Mutating an antibody Fv against a bacterial galactosyldiacylglycerol synthase

The starting design is an antibody Fv whose heavy and light variable domains sit across a largely acidic patch of helices, strands and loops on a bacterial galactosyldiacylglycerol synthase. Nothing here has been assayed: every structure and every change in binding is a model's prediction.

The target sequence, possibly a single domain of the enzyme: MPIHLTDLADGREIGTLTDEQFAFLADRLESEDADDDDYYLNKETLDTFEQQGADPHVVALLRTAMANRAEMDIRWQRVEEDLTAHQA

The starting design: VH: QVQLVESGGGVVKPGGSLRVSCVVSGFTLSDYDMHWVRQAPGKGLEWVSSIDYDRDRTNYAESVKGRFTISRDNAKNSLYLQMNSLRAEDTAVYYCAREDEEDGYSVLDGPWGQGTLVTVSS VL: QAVVTQPPSVSGAPGQRVIISCTGSGSNIGLDLVVHWYQQLPGTAPKLLIYGNNNRPSGVPDRFSGSKSGTSASLAITGLQAEDEADYYCQSRIGRNRYVFGGGTKLTVL

Folding the sequences together gives this model.
Amino acid sequence: MPIHLTDLADGREIGTLTDEQFAFLADRLESEDADDDDYYLNKETLDTFEQQGADPHVVALLRTAMANRAEMDIRWQRVEEDLTAHQA
Amino acid sequence: QVQLVESGGGVVKPGGSLRVSCVVSGFTLSDYDMHWVRQAPGKGLEWVSSIDYDRDRTNYAESVKGRFTISRDNAKNSLYLQMNSLRAEDTAVYYCAREDEEDGYSVLDGPWGQGTLVTVSS
Amino acid sequence: QAVVTQPPSVSGAPGQRVIISCTGSGSNIGLDLVVHWYQQLPGTAPKLLIYGNNNRPSGVPDRFSGSKSGTSASLAITGLQAEDEADYYCQSRIGRNRYVFGGGTKLTVL
């Protein structure tokens, strides 16, 4: 199932990750509760991800979303299969 | 020019409630994320809560989650912290602080207020 | 849960150099600690001293400097003066808690 990422500052879509791409982030980012749906990132976080072999596409999505900011909060949402899309 | 003035502190018994307020001037409250930070007497700073400028998204330290509610009234240039189910460990000076940006970092760099003392005592 | 840790006190004589450490702990992702430093003079509200590990805001003397190595950040004060006697706090954003403060370090000028 795809994981949709949004920027909490403005609600803008960042991109979509596979389960494997998201697992990389989830394994490395601190969360207080298993039900939490957000993460804090900074420029050094992205550098560390790249050094640790993150998918270059994921790093590029996050760098583009962060732009010239030093830090960013993101929200993730696991999207159920395309049952909703077939309702149209 | 930028000013933050806290008020509403006082003495309250354990289990009681109190609301502290922060009146701001010199800036538009609705343009800034706002924070409460507290300091127990003779102890260090502890971040308590924040509220986002555009979505009123709120965040709380685990120690106060479920008991405290941050809110604001932009028309009155006022930030609030409603404190319920108070405990002795909530005794502190409560500061409000404005979030600013320095080179893309979010920091509490605006002037802090002078604080208001909340004492929770039997 | 992530915390940042400081020594409770440091001391130095006028003119000397002191260093105050701030160490990240918990399940953080290694080298991504970003720390801001605040000075709190007796009876006053905190004031931003250093941001982003090593940047000084306008008006902060250059005898205050910050650095980072691994999961530890440092505030260095050179040419120590009596008016530097204060509490110093590091602060970071780690995980979900937006602002996490260290326990503070009391600097005494001997």

Binder residues carry the prefix H: for the heavy chain or L: for the light chain, and target residues have no prefix. Numbering is sequential along each chain and follows no antibody convention.

In CDR-H3, H:G104 forms a backbone hydrogen bond with A70, H:Y105 rests against the same residue, and H:S106 hydrogen-bonds to E71. In CDR-H2, H:R57 lies against L8 and forms a salt bridge with D38, although both it and H:R55 are near the positive charge of R75. In CDR-L1, L:S27 hydrogen-bonds to E30, L:V34 meets N42, and L:D32 touches E44 while bonding to N42 and T45. The framework residue L:K68 pairs with E44. From CDR-L3, L:R93 lies against Y40 and forms salt bridges with E71 and D73. Each mutant is made from, and compared with, the parent sequence, meaning the best design so far.

The first mutant is H:S106P/L:L33P/L:R93I. The serine bonds to E71, the CDR-L1 leucine grazes E44, and the arginine engages Y40, E71 and D73. The resulting Fv is predicted to be a far looser binder than the parent sequence, and it cannot be placed reliably on the target. Isoleucine cannot form salt bridges and prolines restrict the backbone, but this mutant does not separate those possible causes.

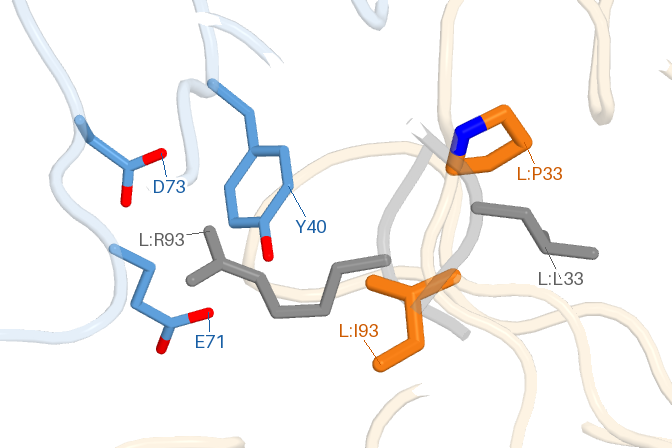
L:R93I and L:L33P are shown with Y40, E71 and D73, with old side chains in gray, new ones in orange and target residues in blue. Dashes in these pictures mark polar contacts in a single prediction; the discussion ignores those that don't recur across predictions.

L:G95Y/L:R98S changes CDR-L3, where the glycine lightly touches E30 and Y40 and the arginine just reaches D73. Per the model, binding moves downward, and no dependable pose emerges. A tyrosine may be hard to fit where there was no side chain, or the acidic surface may miss the positive charge.

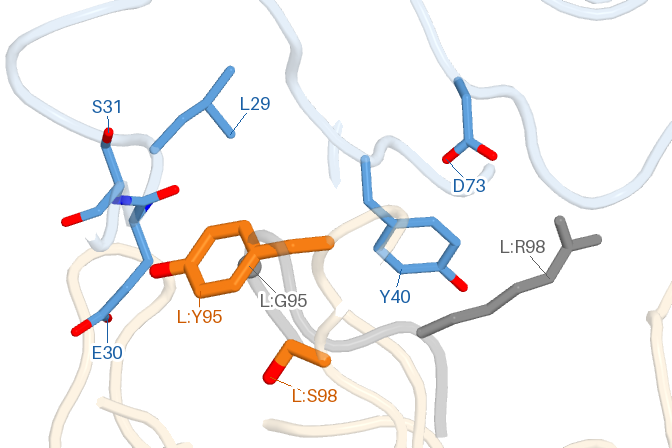
L:G95Y and L:R98S are overlaid on the parent's pose near E30, Y40 and D73.

H:G104V/H:Y105E/L:N53R replaces the CDR-H3 residues that hold A70, along with a CDR-L2 asparagine at the edge of E44. Predicted binding worsens, and the placement becomes uncertain. Glycine allows backbone angles that valine resists, so distortion of the bond to A70 is one possible cause among several.

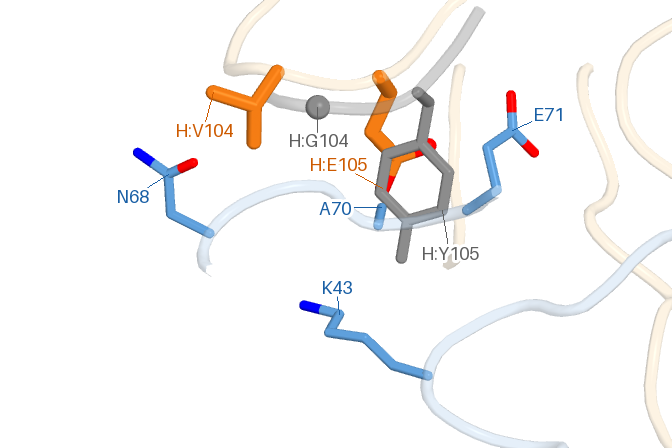
H:G104V and H:Y105E are overlaid on the parent's pose beside K43, N68, A70 and E71.

In H:D54E/L:N53I/L:R93L, the CDR-H2 aspartate and the asparagine only skim A9 and E44, respectively, while the arginine pairs with E71 and D73. Should these mutations be made, recognition of the target is expected to deteriorate. There is no trustworthy complex to inspect, but as in the first mutant, a hydrocarbon at L:93 would leave those carboxylates without their partner.

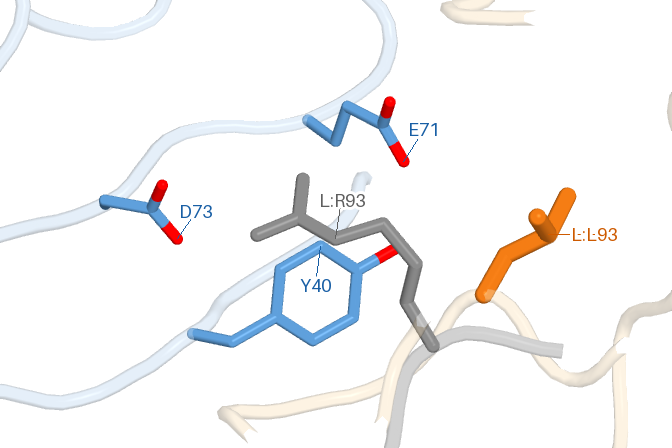
L:R93L is overlaid on the parent's pose with Y40, E71 and D73.

H:R55L/H:Y105V removes a positive charge near R75 and the aromatic ring against A70. Assuming the binder acquires both mutations, the modelled complex is less stable, and its geometry is unresolved. Any relief of charge repulsion is apparently outweighed, perhaps because the short, branched valine suits CDR-H3 poorly.

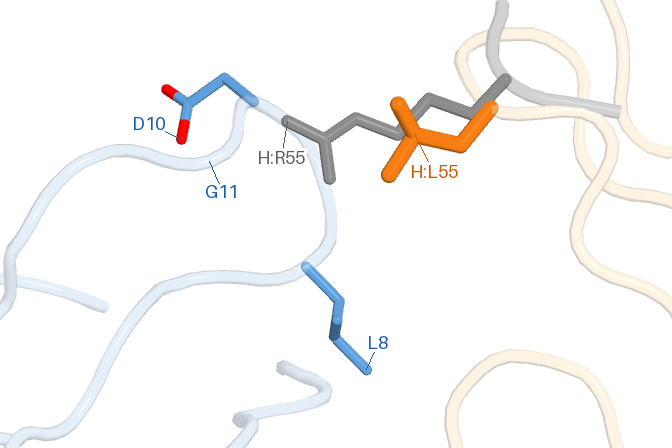
H:R55L is overlaid on the parent's pose near L8, D10 and G11.

H:R57E/L:R96D reverses the charge of two arginines. H:R57 contacts L8 and pairs with D38, while L:R96 in CDR-L3 brushes E32, D36 and D38. The result is computed to be a much looser binder than the parent sequence, with no settled position on the target. Repulsion is a likely reason, since both new carboxylates would sit near D38.

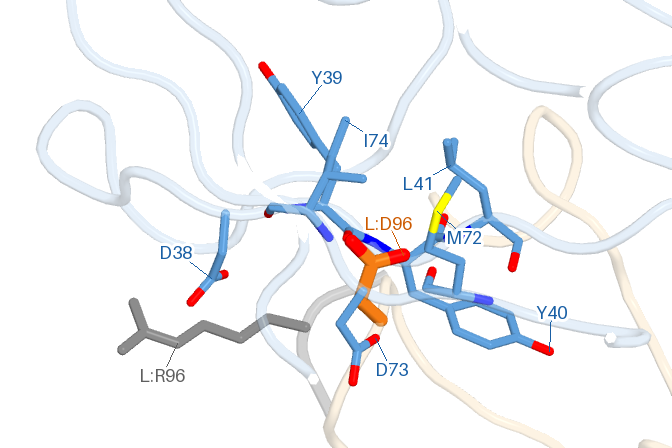
L:R96D is overlaid on the parent's pose beside D38, Y39, Y40 and D73.

H:R55N/L:V34N puts asparagine in place of the arginine near R75 and the valine against N42. By the model's estimate, binding moves downward, and the new contacts cannot be read with confidence. Position L:34 may prefer a nonpolar side chain. Alternatively, H:R55 may be useful despite its neighbour R75, since both mutants lacking it fare worse.

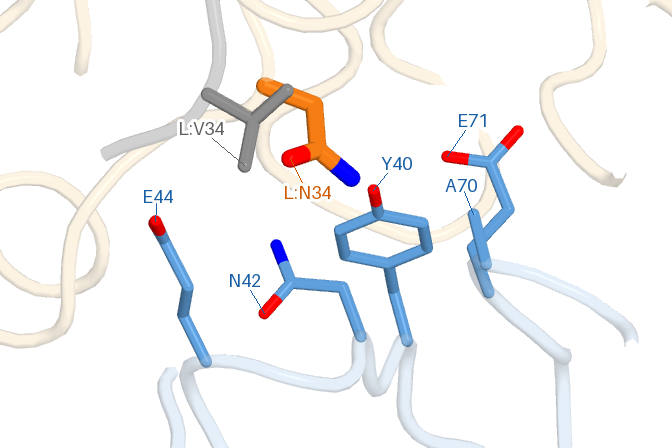
L:V34N is shown with Y40, N42 and E44.

The single mutation L:N28H alters a CDR-L1 residue that scarcely reaches E30. Predicted binding holds about level. The histidine ring now lies against E30, but that contact seems to bring little net benefit, and the mutation is not kept.

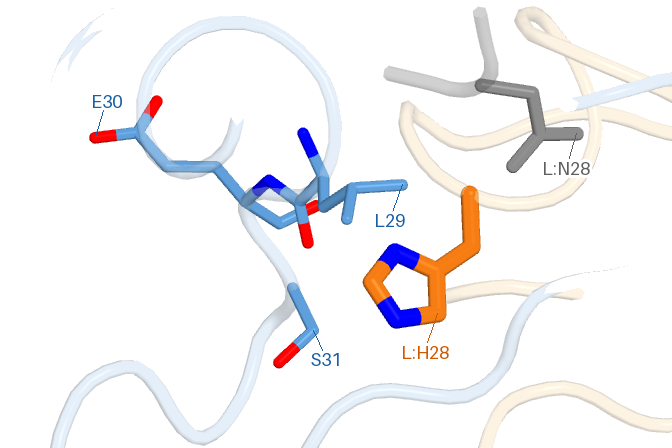
L:N28H is shown beside L29, E30 and S31.

L:I94L exchanges one isomer for another at a CDR-L3 position with no persistent target contact. Should it be made, recognition is predicted to improve, and this mutant replaces the starting design as the parent sequence. The leucine makes no lasting contact either. Elsewhere, L:D32 settles against T45 and L:V34 against E44, while L:R93 loses its salt bridge to E71. The effect is presumably indirect, perhaps through the seating of the light-chain loops.

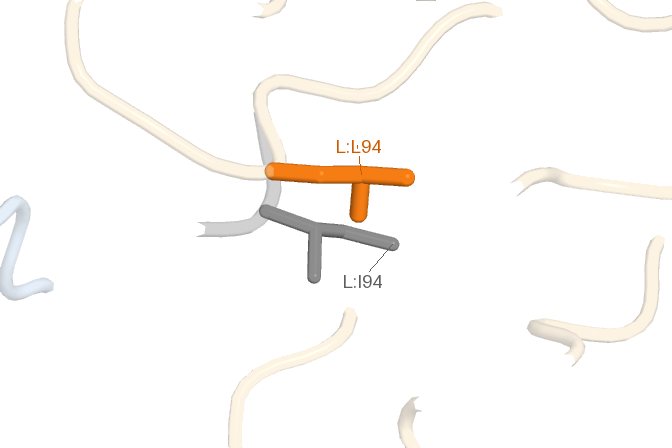
L:I94L is shown with no target residue close enough to be drawn.

H:Y105D/L:V34I changes the tyrosine on A70 and the valine that now meets E44. With both mutations, the complex is expected to be about as stable as before, so neither is kept. The aspartate still touches A70, and the larger isoleucine spans N42 and E44. H:R57 regains contact with L8 and L:R93 its bridge to E71, while H:S106 loses its backbone bond to E71. Gains and losses may cancel, and in this combination a ring at H:105 is dispensable.

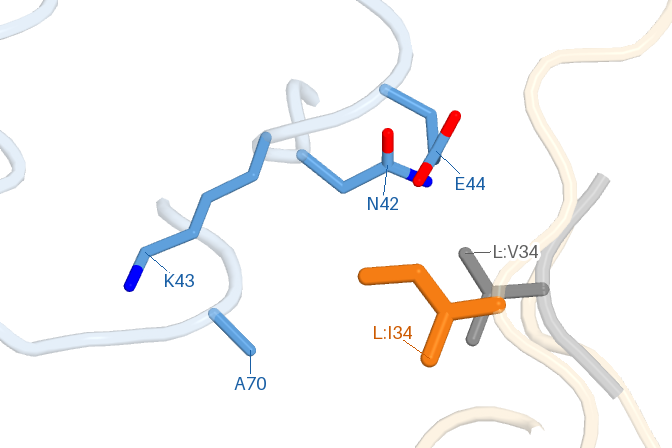
L:V34I is shown with N42, K43, E44 and A70.

L:N53A trims the CDR-L2 asparagine at the fringe of E44. The resulting Fv is a looser predicted binder than the parent sequence. The alanine has no steady hold on the target. L:D32 loses its backbone bond to N42 and its packing against T45, and L:R96 loses a salt bridge to D38, although L:R93 recovers the one to E71. The asparagine may therefore help position neighbouring loops, which would fit the earlier losses in mutants carrying arginine or isoleucine here.

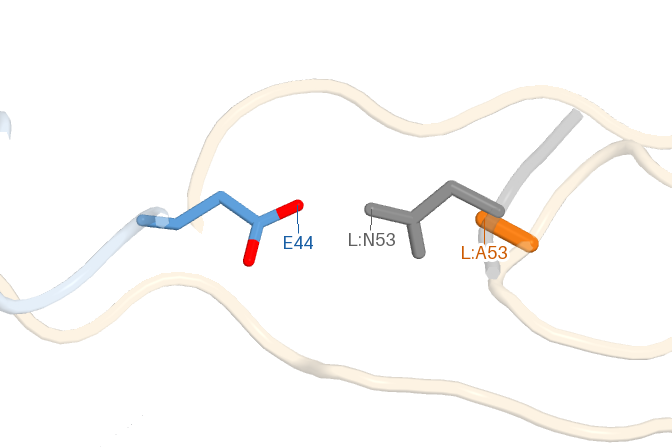
L:N53A is shown next to E44.

H:Y105V/H:S106A/L:L31I alters the contact with A70, the serine whose backbone bond holds E71, and a CDR-L1 leucine resting on T48. Per the model, binding falls steeply, leaving no credible pose. Valine and isoleucine both branch at the beta carbon, close to the backbone, and may strain their loops, but no one mutation can be blamed.

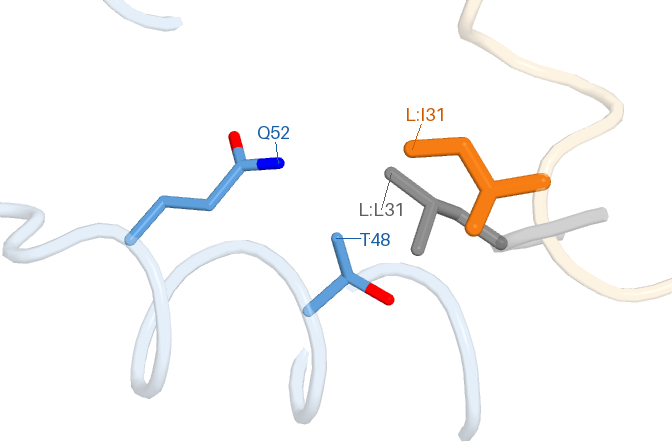
L:L31I is shown with T48 and Q52.

In L:G30A/L:D32E/L:R96P, the glycine has no regular target contact, the aspartate engages N42 and T45, and the arginine lies against L8, D38 and D73, pairing with D38. Predicted binding improves, and all three mutations enter the parent sequence. L:E32 keeps the backbone bond to N42, lies along E44, T45 and T48, and hydrogen-bonds to T48, plausibly because glutamate reaches farther than aspartate. L:P96 gives up the salt bridge but fits against D38, Y39, Y40 and D73. Nearby, L:L31 gains contact with T45 and L:V34 with N42. Closer packing on both helix and strand probably contributes, though the shares cannot be assigned from this mutant.

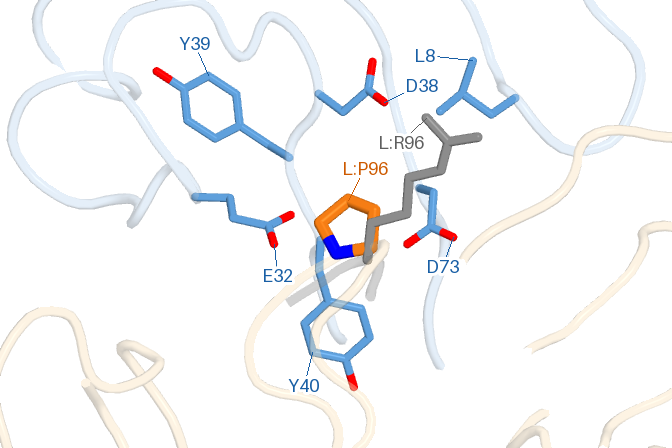
L:R96P is shown with L8, D38, Y39, Y40 and D73.

L:P96R by itself returns arginine to the site where proline meets D38, Y39, Y40 and D73. Should this reversion be made, recognition is expected to deteriorate, so the proline stays. The arginine finds a salt bridge with D36 but does not reproduce the packing. A compact, rigid ring against the strand thus appears to be worth more here than a flexible positive charge, even among acidic residues.

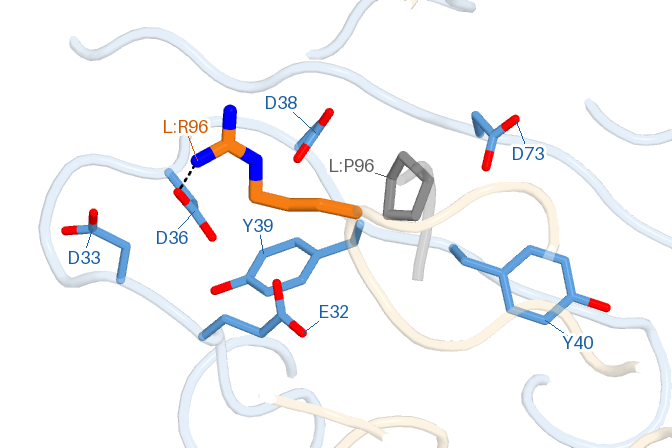
L:P96R is shown with D36, D38, Y39, Y40 and D73.

H:Y105I replaces a tyrosine that, in the present parent sequence, both rests on A70 and hydrogen-bonds to E44. Assuming the binder acquires it, the computed complex is far less stable and has no well-defined arrangement. Isoleucine cannot make the hydrogen bond, and its beta branch may disturb the loop, as suspected for valine. Loss of the ring is an incomplete explanation, because aspartate is tolerated alongside L:V34I in an earlier parent.

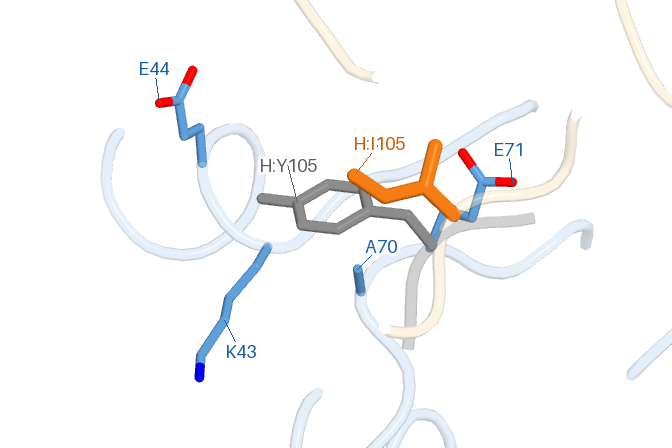
H:Y105I is shown with K43, E44, A70 and E71.

L:L31F/L:R93I changes a leucine nestled against T45, T48 and F49 and the arginine that meets Y40 and pairs with D73. This mutant is predicted to bind far more loosely than the parent sequence, and its position is indeterminate. Phenylalanine may crowd the helix. Every mutant lacking L:R93 also fares worse, which points to the arginine, although it is never changed alone.

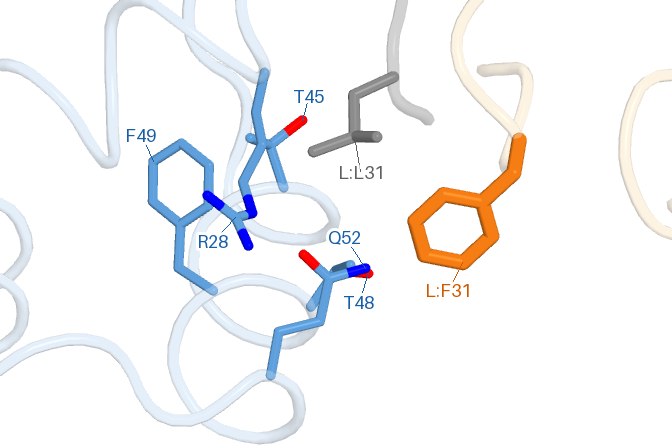
L:L31F is overlaid on the parent's pose near T45, T48 and F49.

H:S106P/L:A30G replaces the serine that has a backbone bond to E71 and restores glycine at a position with no stable contact. Per the model, binding moves upward, and both mutations are kept. H:P106 presses against E71 in place of the hydrogen bond, and L:G30 lightly touches R28, T45 and F49. In CDR-L3, L:P96 leaves D73 and gains the target's E32, which L:N97 also engages through packing and a backbone hydrogen bond. Proline may stiffen CDR-H3, or glycine may let the light chain settle differently. Since H:S106P is tolerated here, the first mutant's loss more likely stems from its other mutations or its different background.

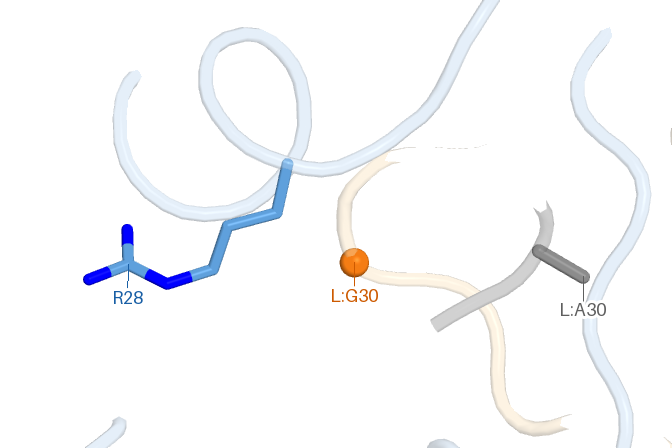
L:A30G is shown near R28, with the previous binder overlaid on the new pose.

This last mutant is the best design overall. It differs from the start by H:S106P/L:D32E/L:I94L/L:R96P, is predicted to bind far better, and has a confidently modelled interface.

The final design: VH: QVQLVESGGGVVKPGGSLRVSCVVSGFTLSDYDMHWVRQAPGKGLEWVSSIDYDRDRTNYAESVKGRFTISRDNAKNSLYLQMNSLRAEDTAVYYCAREDEEDGYPVLDGPWGQGTLVTVSS VL: QAVVTQPPSVSGAPGQRVIISCTGSGSNIGLELVVHWYQQLPGTAPKLLIYGNNNRPSGVPDRFSGSKSGTSASLAITGLQAEDEADYYCQSRLGPNRYVFGGGTKLTVL

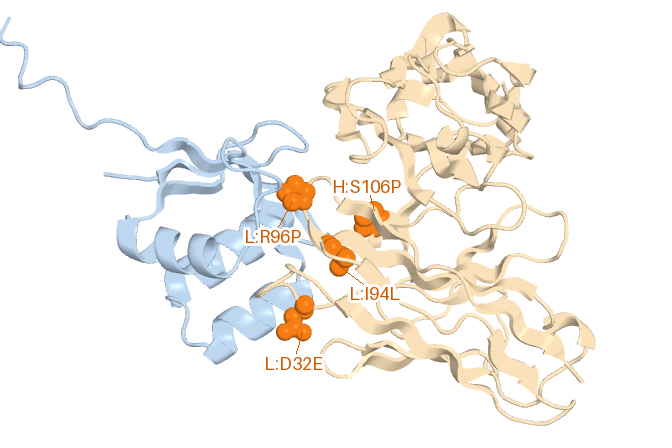
The whole final complex is shown with the target in pale blue, the binder in pale orange and the side chains that differ from the start as orange spheres.

Against this target, the predictions favor a binder that combines well-placed positive charge with close packing. On the strands, they favor arginine at L:93, lying against Y40 and pairing with E71 and D73, and proline at L:96, fitted against D38, Y39 and Y40. Leucine is preferred to isoleucine at L:94, apparently for indirect reasons. Along the stretch from N42 to T48, the favored design has glutamate at L:32 and a small aliphatic residue at L:34, with asparagine at L:53 in support and leucine retained at L:31. In CDR-H3, it has glycine at H:104 bonding to the A70 backbone, tyrosine at H:105 spanning K43, E44 and A70, and proline at H:106 against E71. The evidence for L:P96, L:L94, L:N53 and H:Y105 comes from single mutations, whereas the rest depends on combinations and modelled contacts.

The predictions argue against hydrophobic replacements for L:R93, beta-branched residues at H:105, trimming L:N53, and placing acids at H:57 and L:96 together near D38. They also give no support for removing H:R55 merely because it starts near a like charge, and in the final design it rests against D10.